# Shaping an antibody against a helix-turn-helix protein

The starting design is an antibody Fv, a paired heavy and light variable domain, set against a helix-turn-helix type 11 domain-containing protein from Flavobacteriaceae.

Target sequence: MDIRVINKIHERILKESTGTPKELAYALNVSERTVYNYIKFMRLELKAPIIYNRIKDTYEYETICNINFIHIESF

Starting design: VH: QVQLKESGPGLVQPSQTLSLTCTVSGFSLTDNLVNWVRQATGRGLEWMGGVLSSTYENYNSALKSRLTITRDTSKSQVFLKMHSLQSEDTATYYCARDDDGFLGRNYGMDAWGQGTTVTVSS VL: DIQMTQSPASLSASLGETVTIECRASEDISNELAWYQQKPGKSPQLLIYNADNLATGVPSRFSGSGSGTQYSLKINSLQSEDVASYFCQHSRRGRFTFGGGTKLELK

Predicted complex (target, then binder):
């Protein structure tokens, strides 16, 4: 899983503007299968409250979701 | 093993409220959308609505003003309430599992209950 | 709303014939189309999803095709167990609209 792709998906979900799985795959330059794999990982492993809204044609968060990457400090 | 079963009254009077229950097993309501579909005798199928908990509620626009669908995920139950019944609401009512509720793969309604017949007396 | 026009409304055919049922959408539904079979007195059962994918356990004599606004269900080598009503259904924009149905009978 590429954290940069996860962050791109997350930002689009926050804006409720991912489009359909096919449209999101096109925007990310990946296959639909890859989109499903990322969404599945985010929901099942990261516990992100993702649903797919067929009315709006977007993934969205059912409840408030923040994905925070810890800043790595160097000496 | 995936199963759905509808239950409720077989006979109701006009202007009253219909209350139906769909009890499911073999899958989680948190991950799966359940729709209600009805069919008048000798007629086609009419999608009524489906809910995926708190933020996704989707209703047929013709029924929306009098239809409420709710669920209790801990009891594996989906509920239908429809107010102001008329004779045209006489039908067999089905619940059906749709596509998983978070992937959007659009796999259709792949499991159906056996249906429950509701007659609205005139 | 997207309207679904299904044709024919009824169809008679002989065993072993190939039959085709048509479904037309009033606008592009991007292959978000399913086909269901309903035998007399039974619940509907999914045959085809995403326009052309066979559901689990569906015989290969069933096939779906189409794109855009025009879709078809084809039954090769008709068998007696295929006597049923058939429904198309789109799921575009969260609307789950069924076609009017096609009643298939044997001659």
């Amino acid at each position: 899983m590429d954290i940069r792709v996860i962050n791109k998906i997350h930002e689009r979900i926050l804006k409720e503007s991912t489009g359909t799985p096919k449209e999101l795959a096109y925007a990310l330059n990946v296959s639909e299968r890859t989109v499903y794999n990322y969404i599945k990982f985010m929901r099942l492993e990261l516990k992100a409250p993702i649903i797919y809204n067929r009315i709006k044609d977007t993934y969205e968060y059912e409840t408030i979701c923040n994905i925070n990457f810890i800043h790595i400090e160097s000496f | 093993q995936v199963q759905l079963k509808e239950s409720g009254p077989g006979l109701v009077q006009p202007s009253q409220t219909l209350s139906l229950t769909c009890t499911v097993s073999g899958f989680s309501l948190t991950d799966n959308l359940v729709n209600w579909v009805r069919q008048a005798t000798g007629r086609g199928l009419e999608w009524m609505g489906g809910v995926l908990s708190s933020t996704y509620e989707n209703y047929n626009s013709a029924l929306k003003s009098r239809l409420t669908i709710t669920r209790d995920t801990s009891k594996s139950q989906v509920f239908l309430k429809m107010h102001s019944l008329q004779s045209e609401d006489t039908a067999t009512y089905y619940c059906a599992r749709d596509d998983d509720g978070f992937l959007g793969r659009n796999y259709g309604m792949d499991a159906w209950g056996q249906g429950t017949t509701v007659t609205v007396s005139s | 709303d997207i309207q679904m026009t299904q044709s024919p409304a009824s169809l008679s055919a002989s065993l072993g014939e190939t039959v085709t049922i048509e479904c037309r959408a009033s606008e592009d539904i991007s292959n978000e189309l399913a086909w269901y079979q309903q035998k007399p007195g039974k619940s509907p059962q999914l045959l085809i999803y995403n326009a052309d994918n066979l559901a689990t356990g569906v015989p290969s004599r069933f096939s779906g095709s189409g794109s855009g606004t025009q879709y078809s269900l084809k039954i090769n080598s008709l068998q007696s167990e295929d006597v049923a009503s058939y429904f198309c259904q789109h799921s575009r924009r969260g609307r789950f609209t069924f076609g009017g149905g096609t009643k298939l009978e044997l001659k």

Numbering is sequential along each chain. In CDR-H3, heavy-chain Phe102, Leu103 and Arg105 lie against a target helix bearing Tyr36, Ile39, Lys40 and Arg43. CDR-H2 covers the target's Ile51, Asn53, Ile55 and Glu62. Heavy-chain Asp31 and Asp98 form salt bridges with target Arg43 and Arg54, respectively.

Every structure and effect described here comes from computation, not measurement. Each trial alters the incumbent, the best design so far.

## Trial 1

Do heavy-chain Gly104 to Val and Asn106 to Val give the target a stronger partner? No, a far weaker one is predicted.

These CDR-H3 residues only brush the target, Gly104 near its Pro21, Tyr36 and Tyr52, and Asn106 near its Arg54. The variant finds no reliable placement. Branched valines may crowd the loop or restrict its shape.

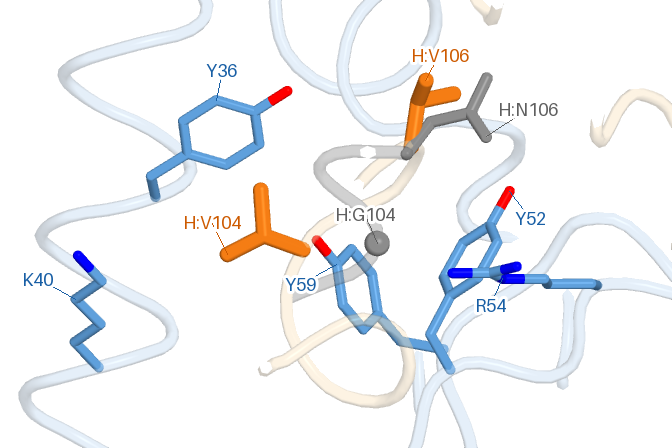
Heavy-chain Gly104 to Val and Asn106 to Val near target Tyr36, Tyr52 and Arg54, with old side chains gray, new ones orange and target residues blue. Here and below, any dashes link polar atoms that lie close in one sampled model; the text counts only contacts that most of the models share.

## Trial 2

Do heavy-chain Ser53 to Asn and light-chain Gly94 to Ile push affinity up or down? Sharply down, by prediction.

Heavy-chain Ser53 rests against target Glu62, while light-chain Gly94, in CDR-L3, shares a backbone hydrogen bond with target Arg54. After the swaps, the model cannot settle on a complex. That close backbone approach may leave little room for isoleucine.

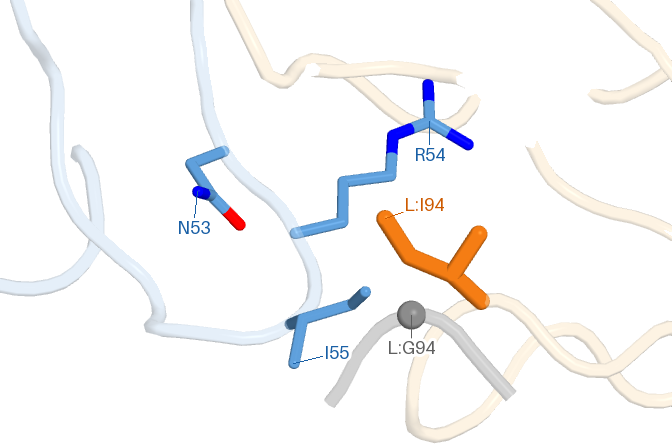
Light-chain Gly94 to Ile beside target Asn53, Arg54 and Ile55.

## Trial 3

Would heavy-chain Phe102 to Trp and light-chain Phe96 to Tyr disrupt binding? No, they are predicted to enhance it, and this variant becomes the incumbent.

Heavy-chain Trp102 keeps phenylalanine's packing against target Ile39, Lys40 and Arg43, reaches Leu44 too, and makes a backbone hydrogen bond with target Tyr52. Light-chain Phe96 only grazed target Arg54, whereas tyrosine, with its hydroxyl, hydrogen-bonds to it. The broader ring and the new polar contact could both contribute.

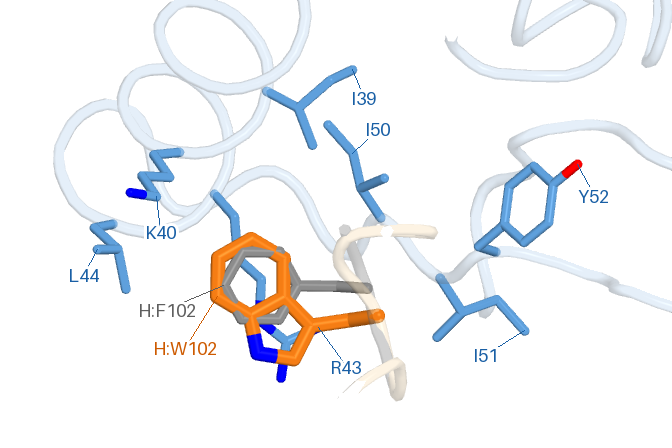
Heavy-chain Phe102 to Trp among target Ile39, Lys40, Arg43, Leu44 and Tyr52.

## Trial 4

Could heavy-chain Ser53 to Arg and Arg105 to Phe make a stronger partner than the incumbent? No, the prediction is much weaker.

Heavy-chain Ser53 now lightly touches target Ile51 and Glu62. Heavy-chain Arg105 lies against target Tyr36, close to the like charge of target Lys40. Removing that repulsion sounds helpful, yet no dependable arrangement emerges. Either new side chain may be too bulky or awkwardly shaped.

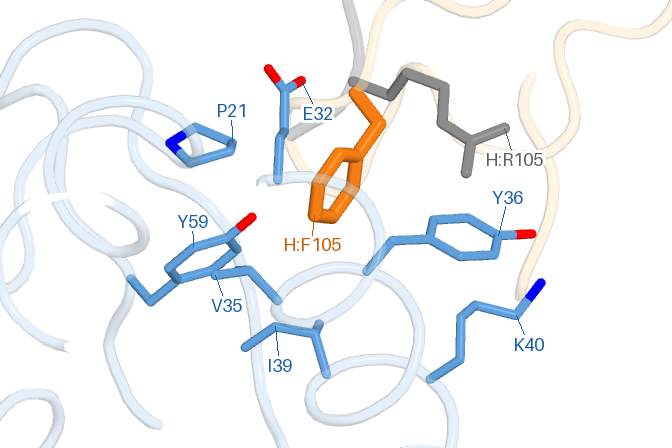
Heavy-chain Arg105 to Phe near target Tyr36, Ile39 and Lys40.

## Trial 5

Which way do heavy-chain Leu52 to Ile and Arg105 to Phe move affinity? Far down, the model suggests.

Heavy-chain Leu52, in CDR-H2, only skims target Tyr52, and isoleucine is a modest change, but the binder's position again becomes uncertain. Suspicion falls on the recurring heavy-chain Phe105, whose rigid ring may fit poorly beside target Tyr36.

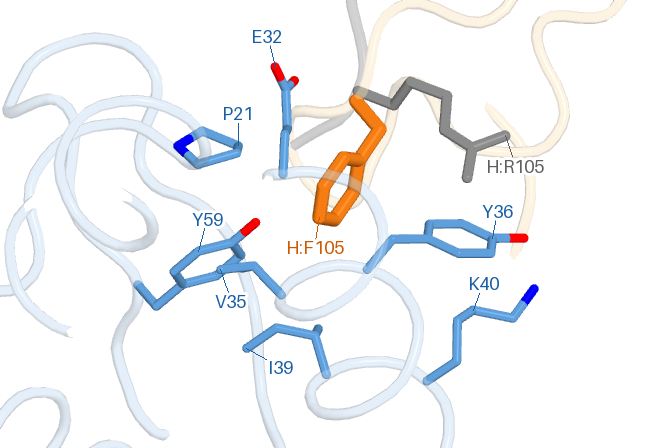
Heavy-chain Arg105 to Phe with target Pro21, Tyr36, Lys40 and Tyr59.

## Trial 6

Would heavy-chain Trp102 to Phe, Arg105 to Ile and Asn106 to Asp disrupt binding? Yes, predicted binding suffers badly.

Heavy-chain Phe102 holds target Ile39 and Arg43 but gives up the packing on Lys40 and Leu44 and the backbone bond to Tyr52. Heavy-chain Ile105 still meets target Tyr36, and heavy-chain Asp106, despite its charge, stays as marginal to target Arg54 as asparagine was. Thinner helix coverage plausibly explains part of the loss.

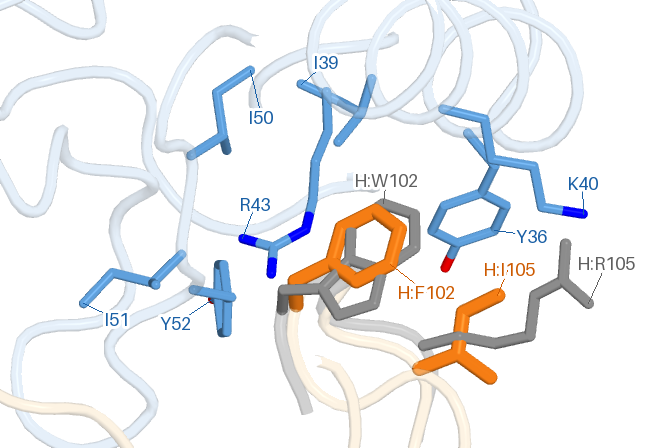
Heavy-chain Trp102 to Phe and Arg105 to Ile along target Tyr36, Ile39, Lys40 and Arg43.

## Trial 7

Do heavy-chain Asn58 to Phe and Leu103 to Lys yield a stronger partner? No, a much weaker one is expected.

Heavy-chain Asn58, in CDR-H2, leans on target Ile55. Heavy-chain Leu103 nestles among target Tyr36, Ile39 and Lys40, its backbone hydrogen-bonded to target Tyr59. The variant has no convincing fit. Lysine would bring positive charge into a largely nonpolar patch beside another lysine, a likely penalty.

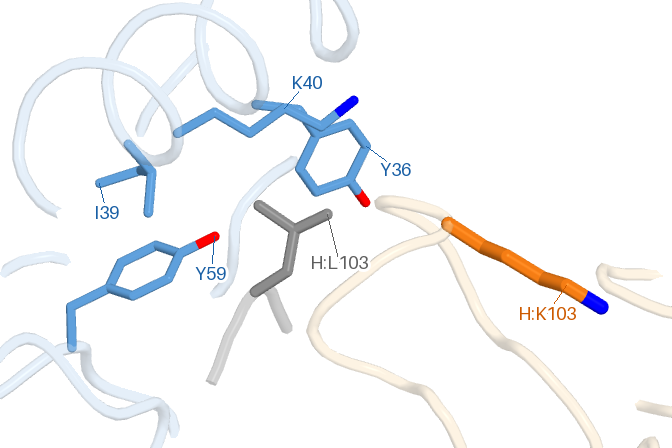
Heavy-chain Leu103 to Lys, laid onto the earlier design's pose, near target Tyr36, Ile39, Lys40 and Tyr59.

## Trial 8

Do heavy-chain Ser53 to Asn and light-chain Gly94 to Ser raise or lower affinity? They lower computed affinity greatly.

Even with small serine replacing the glycine that bonds to target Arg54's backbone, the complex remains unresolved. The light chain may need glycine's flexibility here. However, both swaps of that glycine come with heavy-chain Asn53, which could instead be crowding target Ile51 and Glu62.

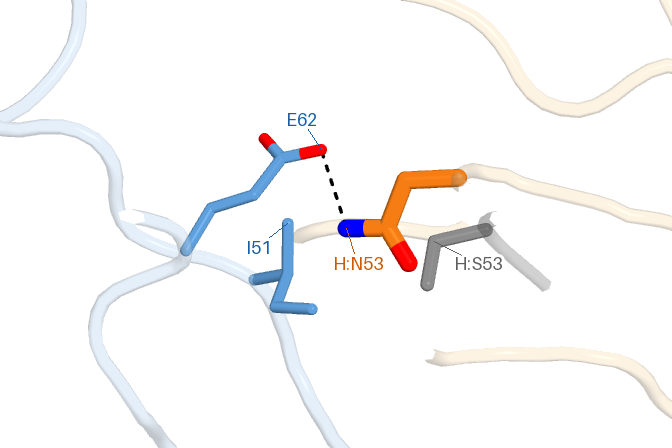
Heavy-chain Ser53 to Asn near target Ile51 and Glu62.

## Trial 9

Would heavy-chain Ser53 to Lys, Leu103 to Val and Gly104 to Arg disturb binding? Yes, severely, according to the prediction.

No trustworthy placement results. Lysine lengthens the side chain near target Glu62, valine shortens the reach toward target Tyr36 and Ile39, and arginine adds bulk where glycine skirted target Pro21, Tyr52 and Tyr59. Any of these could spoil the fit.

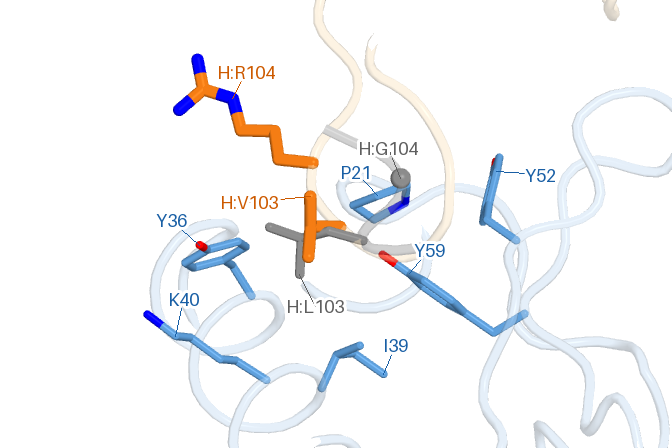
Heavy-chain Leu103 to Val and Gly104 to Arg near target Pro21, Tyr36, Ile39 and Tyr59.

## Trial 10

Do heavy-chain Asp100 to Ser and Gly101 to Phe give the target a stronger partner? No, a far weaker one in the model.

In the incumbent's CDR-H3, Asp100 packs against target Arg54 and forms a salt bridge with it, while serine makes no lasting contact. Heavy-chain Phe101 grazes target Tyr52, as glycine did, and also Arg54. Elsewhere, heavy-chain Tyr56 leaves target Asn53, and light-chain Arg93 loses a salt bridge to target Asp57. Removing the acid may loosen the wider interface.

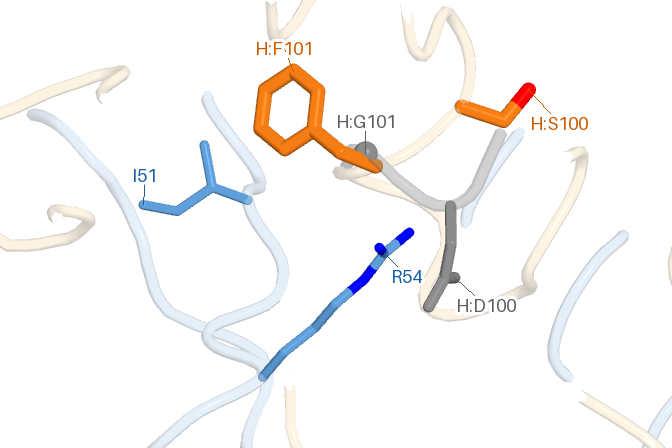
Heavy-chain Asp100 to Ser and Gly101 to Phe near target Ile51 and Arg54.

## Trial 11

Do heavy-chain Asp100 to Tyr and Arg105 to Phe send affinity up or down? Steeply down, as modelled.

The binder finds no clear seat. Tyrosine cannot replace aspartate's salt bridge with target Arg54, and the phenylalanine near target Tyr36 has accompanied large losses before, so either could be responsible.

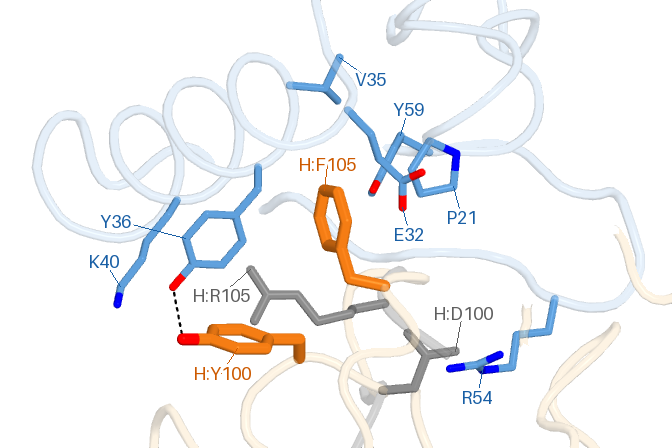
Heavy-chain Asp100 to Tyr and Arg105 to Phe with target Tyr36, Lys40 and Arg54.

## Trial 12

Would heavy-chain Asp100 to Gly and light-chain Tyr96 to Gln disrupt binding? Yes, it is predicted to weaken.

Both swaps withdraw a partner from target Arg54. Glycine loses aspartate's salt bridge and packing, and glutamine only brushes the arginine that tyrosine hydrogen-bonded. This suggests the arginine benefits from well-placed polar partners.

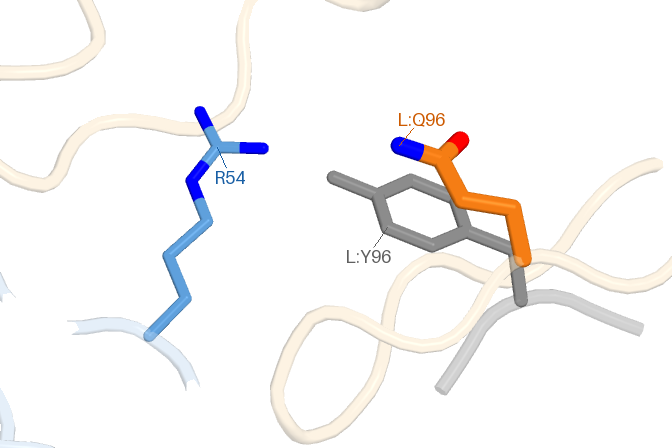
Light-chain Tyr96 to Gln beside target Arg54.

## Trial 13

Could heavy-chain Ser53 to Gly and Arg105 to Thr make a stronger partner? Yes, a stronger one is predicted, and it takes over as the incumbent.

Heavy-chain Thr105 keeps the packing on target Tyr36, sheds the like charge near target Lys40, and adds a backbone hydrogen bond to target Arg54. Heavy-chain Gly53 hardly meets target Glu62, but its neighbors Ser54 and Thr55 now hydrogen-bond to that glutamate. These gains apparently outweigh the loss of Arg54's bonds to heavy-chain Asp98 and light-chain Tyr96.

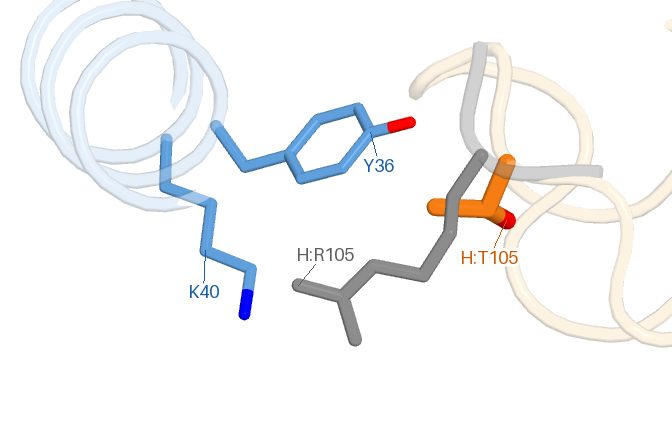
Heavy-chain Arg105 to Thr near target Tyr36 and Lys40.

## Trial 14

Do heavy-chain Gly53 to Ser, Asp99 to Pro and Gly101 to Phe push affinity up or down? Up, by prediction, and all are carried into a new incumbent.

Heavy-chain Phe101 packs against target Arg54, replacing glycine's backbone hydrogen bond, and an aromatic face suits arginine's flat, charged end. Heavy-chain Asp98 and light-chain Tyr96 regain their bonds to Arg54. Heavy-chain Pro99, like the aspartate, has no steady target contact but may stiffen CDR-H3. The restored serine only grazes target Ile51 and Glu62, while heavy-chain Ser54 and Thr30 lose hydrogen bonds to target Glu62 and Arg43, respectively.

The same phenylalanine fared poorly in trial 10, so its value may depend on its neighbors, including heavy-chain Asp100.

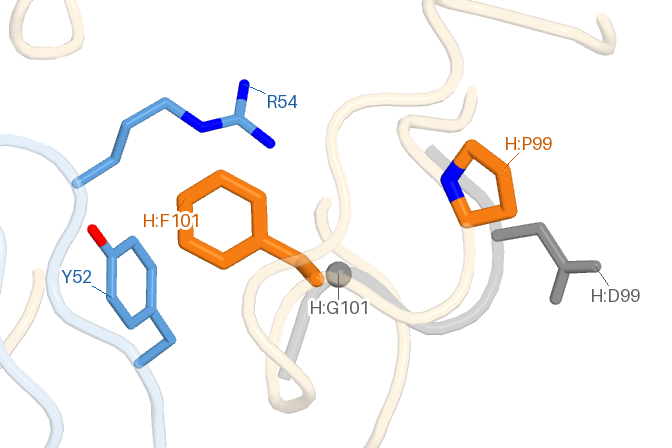
Heavy-chain Asp99 to Pro and Gly101 to Phe near target Tyr52 and Arg54.

## Trial 15

Would heavy-chain Trp102 to Phe and light-chain Arg93 to Lys disrupt binding? Yes, modelled binding declines.

Heavy-chain Phe102 retains the contact with target Arg43 and the backbone bond to Tyr52, but stops packing on Ile39 and Lys40. Light-chain Lys93, in CDR-L3, forms a salt bridge with target Asp57, which the incumbent's arginine only skims. The smaller ring is a plausible cause, although the lysine may also carry a cost.

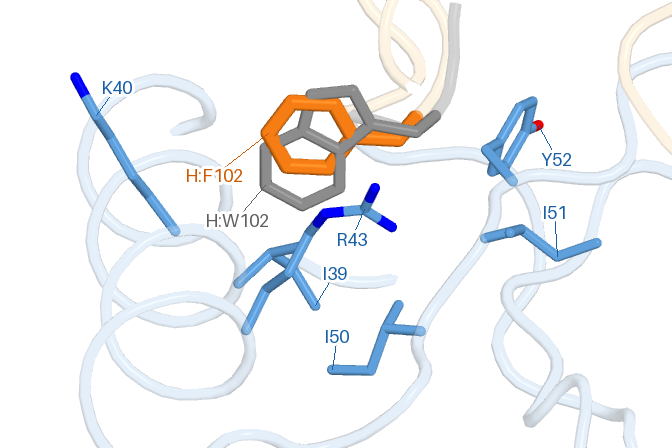
Heavy-chain Trp102 to Phe among target Ile39, Lys40, Arg43 and Tyr52.

## Trial 16

Do heavy-chain Asp31 to Val and light-chain Ser91 to Thr give the target a stronger partner? No, about an equivalent one in the prediction, so the incumbent stays.

Valine gives up CDR-H1's salt bridge with target Arg43, and threonine, like serine, only grazes target Arg54. Heavy-chain Leu52 gains packing on target Ile51. The salt bridge may be worth little, or that packing may compensate.

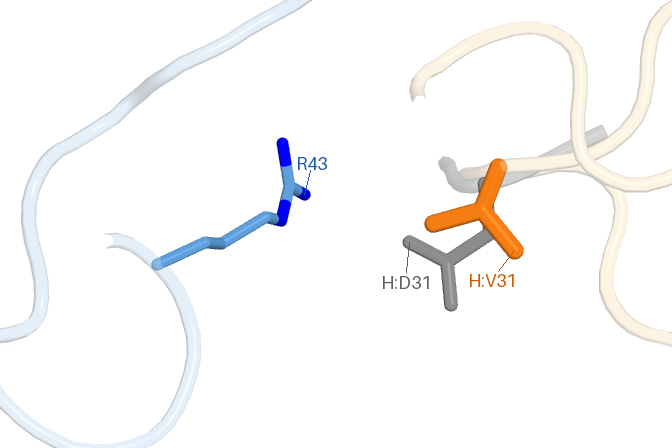
Heavy-chain Asp31 to Val beside target Arg43.

## Trial 17

Do heavy-chain Asn106 to Leu and light-chain Arg93 to Lys move affinity up or down? Down, the model indicates.

Heavy-chain Asn106 now packs against target Arg54, and leucine trades that for a backbone hydrogen bond. Light-chain Lys93 packs on target Asp57 and again forms the salt bridge. The contacts do not clearly explain the decline, but this lysine appears in both variants that fall short of the present incumbent.

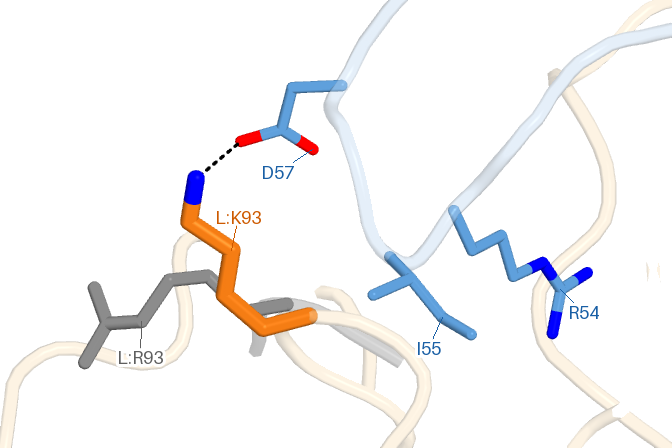
Light-chain Arg93 to Lys near target Arg54, Ile55 and Asp57.

## The resulting design

The best design comes from trial 14, with a confidently modelled interface and far stronger predicted binding than the start. It carries heavy-chain Asp99 to Pro, Gly101 to Phe, Phe102 to Trp and Arg105 to Thr, plus light-chain Phe96 to Tyr.

Final design: VH: QVQLKESGPGLVQPSQTLSLTCTVSGFSLTDNLVNWVRQATGRGLEWMGGVLSSTYENYNSALKSRLTITRDTSKSQVFLKMHSLQSEDTATYYCARDPDFWLGTNYGMDAWGQGTTVTVSS VL: DIQMTQSPASLSASLGETVTIECRASEDISNELAWYQQKPGKSPQLLIYNADNLATGVPSRFSGSGSGTQYSLKINSLQSEDVASYFCQHSRRGRYTFGGGTKLELK

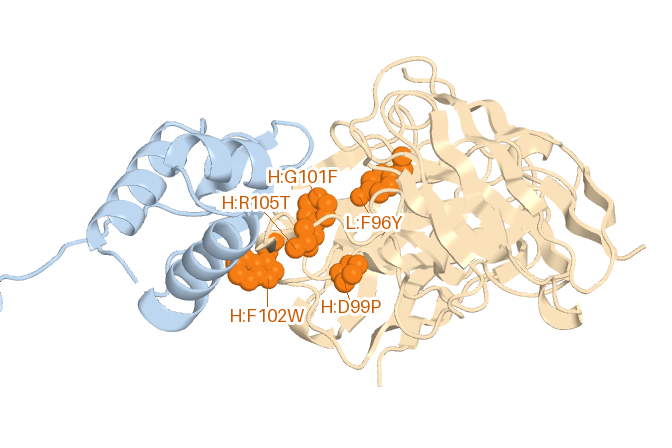
The whole final complex, with the target pale blue, the binder pale orange and side chains that differ from the start as orange spheres.

## What this target wants

Because the swaps come in groups, single-position preferences are inferences. Along the target helix, the predictions favor heavy-chain Trp102 spanning Ile39, Lys40 and Arg43, with nonpolar Leu103 beside it and small, neutral Thr105 against target Tyr36. The backbones of Trp102 and Leu103 also hydrogen-bond to target Tyr52 and Tyr59.

Around target Arg54, they favor a mixed cradle: acidic Asp98, aromatic Phe101 and polar Asn106 from the heavy chain, with Tyr96 and the backbone of Gly94 from the light chain. Heavy-chain Tyr56 and Asn58 cover the neighboring target Ile55. Heavy-chain Pro99 may support the loop, and Asp100 seems worth keeping, although it is not among the final design's main contacts. Heavy-chain Asp31 appears more negotiable.

The predictions discourage variants that enlarge heavy-chain Ser53, Gly104 or light-chain Gly94, replace heavy-chain Leu103 with lysine or valine, put phenylalanine at heavy-chain 102 or 105, or put lysine at light-chain 93. They favor close packing on the helix and well-placed partners for target Arg54 over simply adding salt bridges.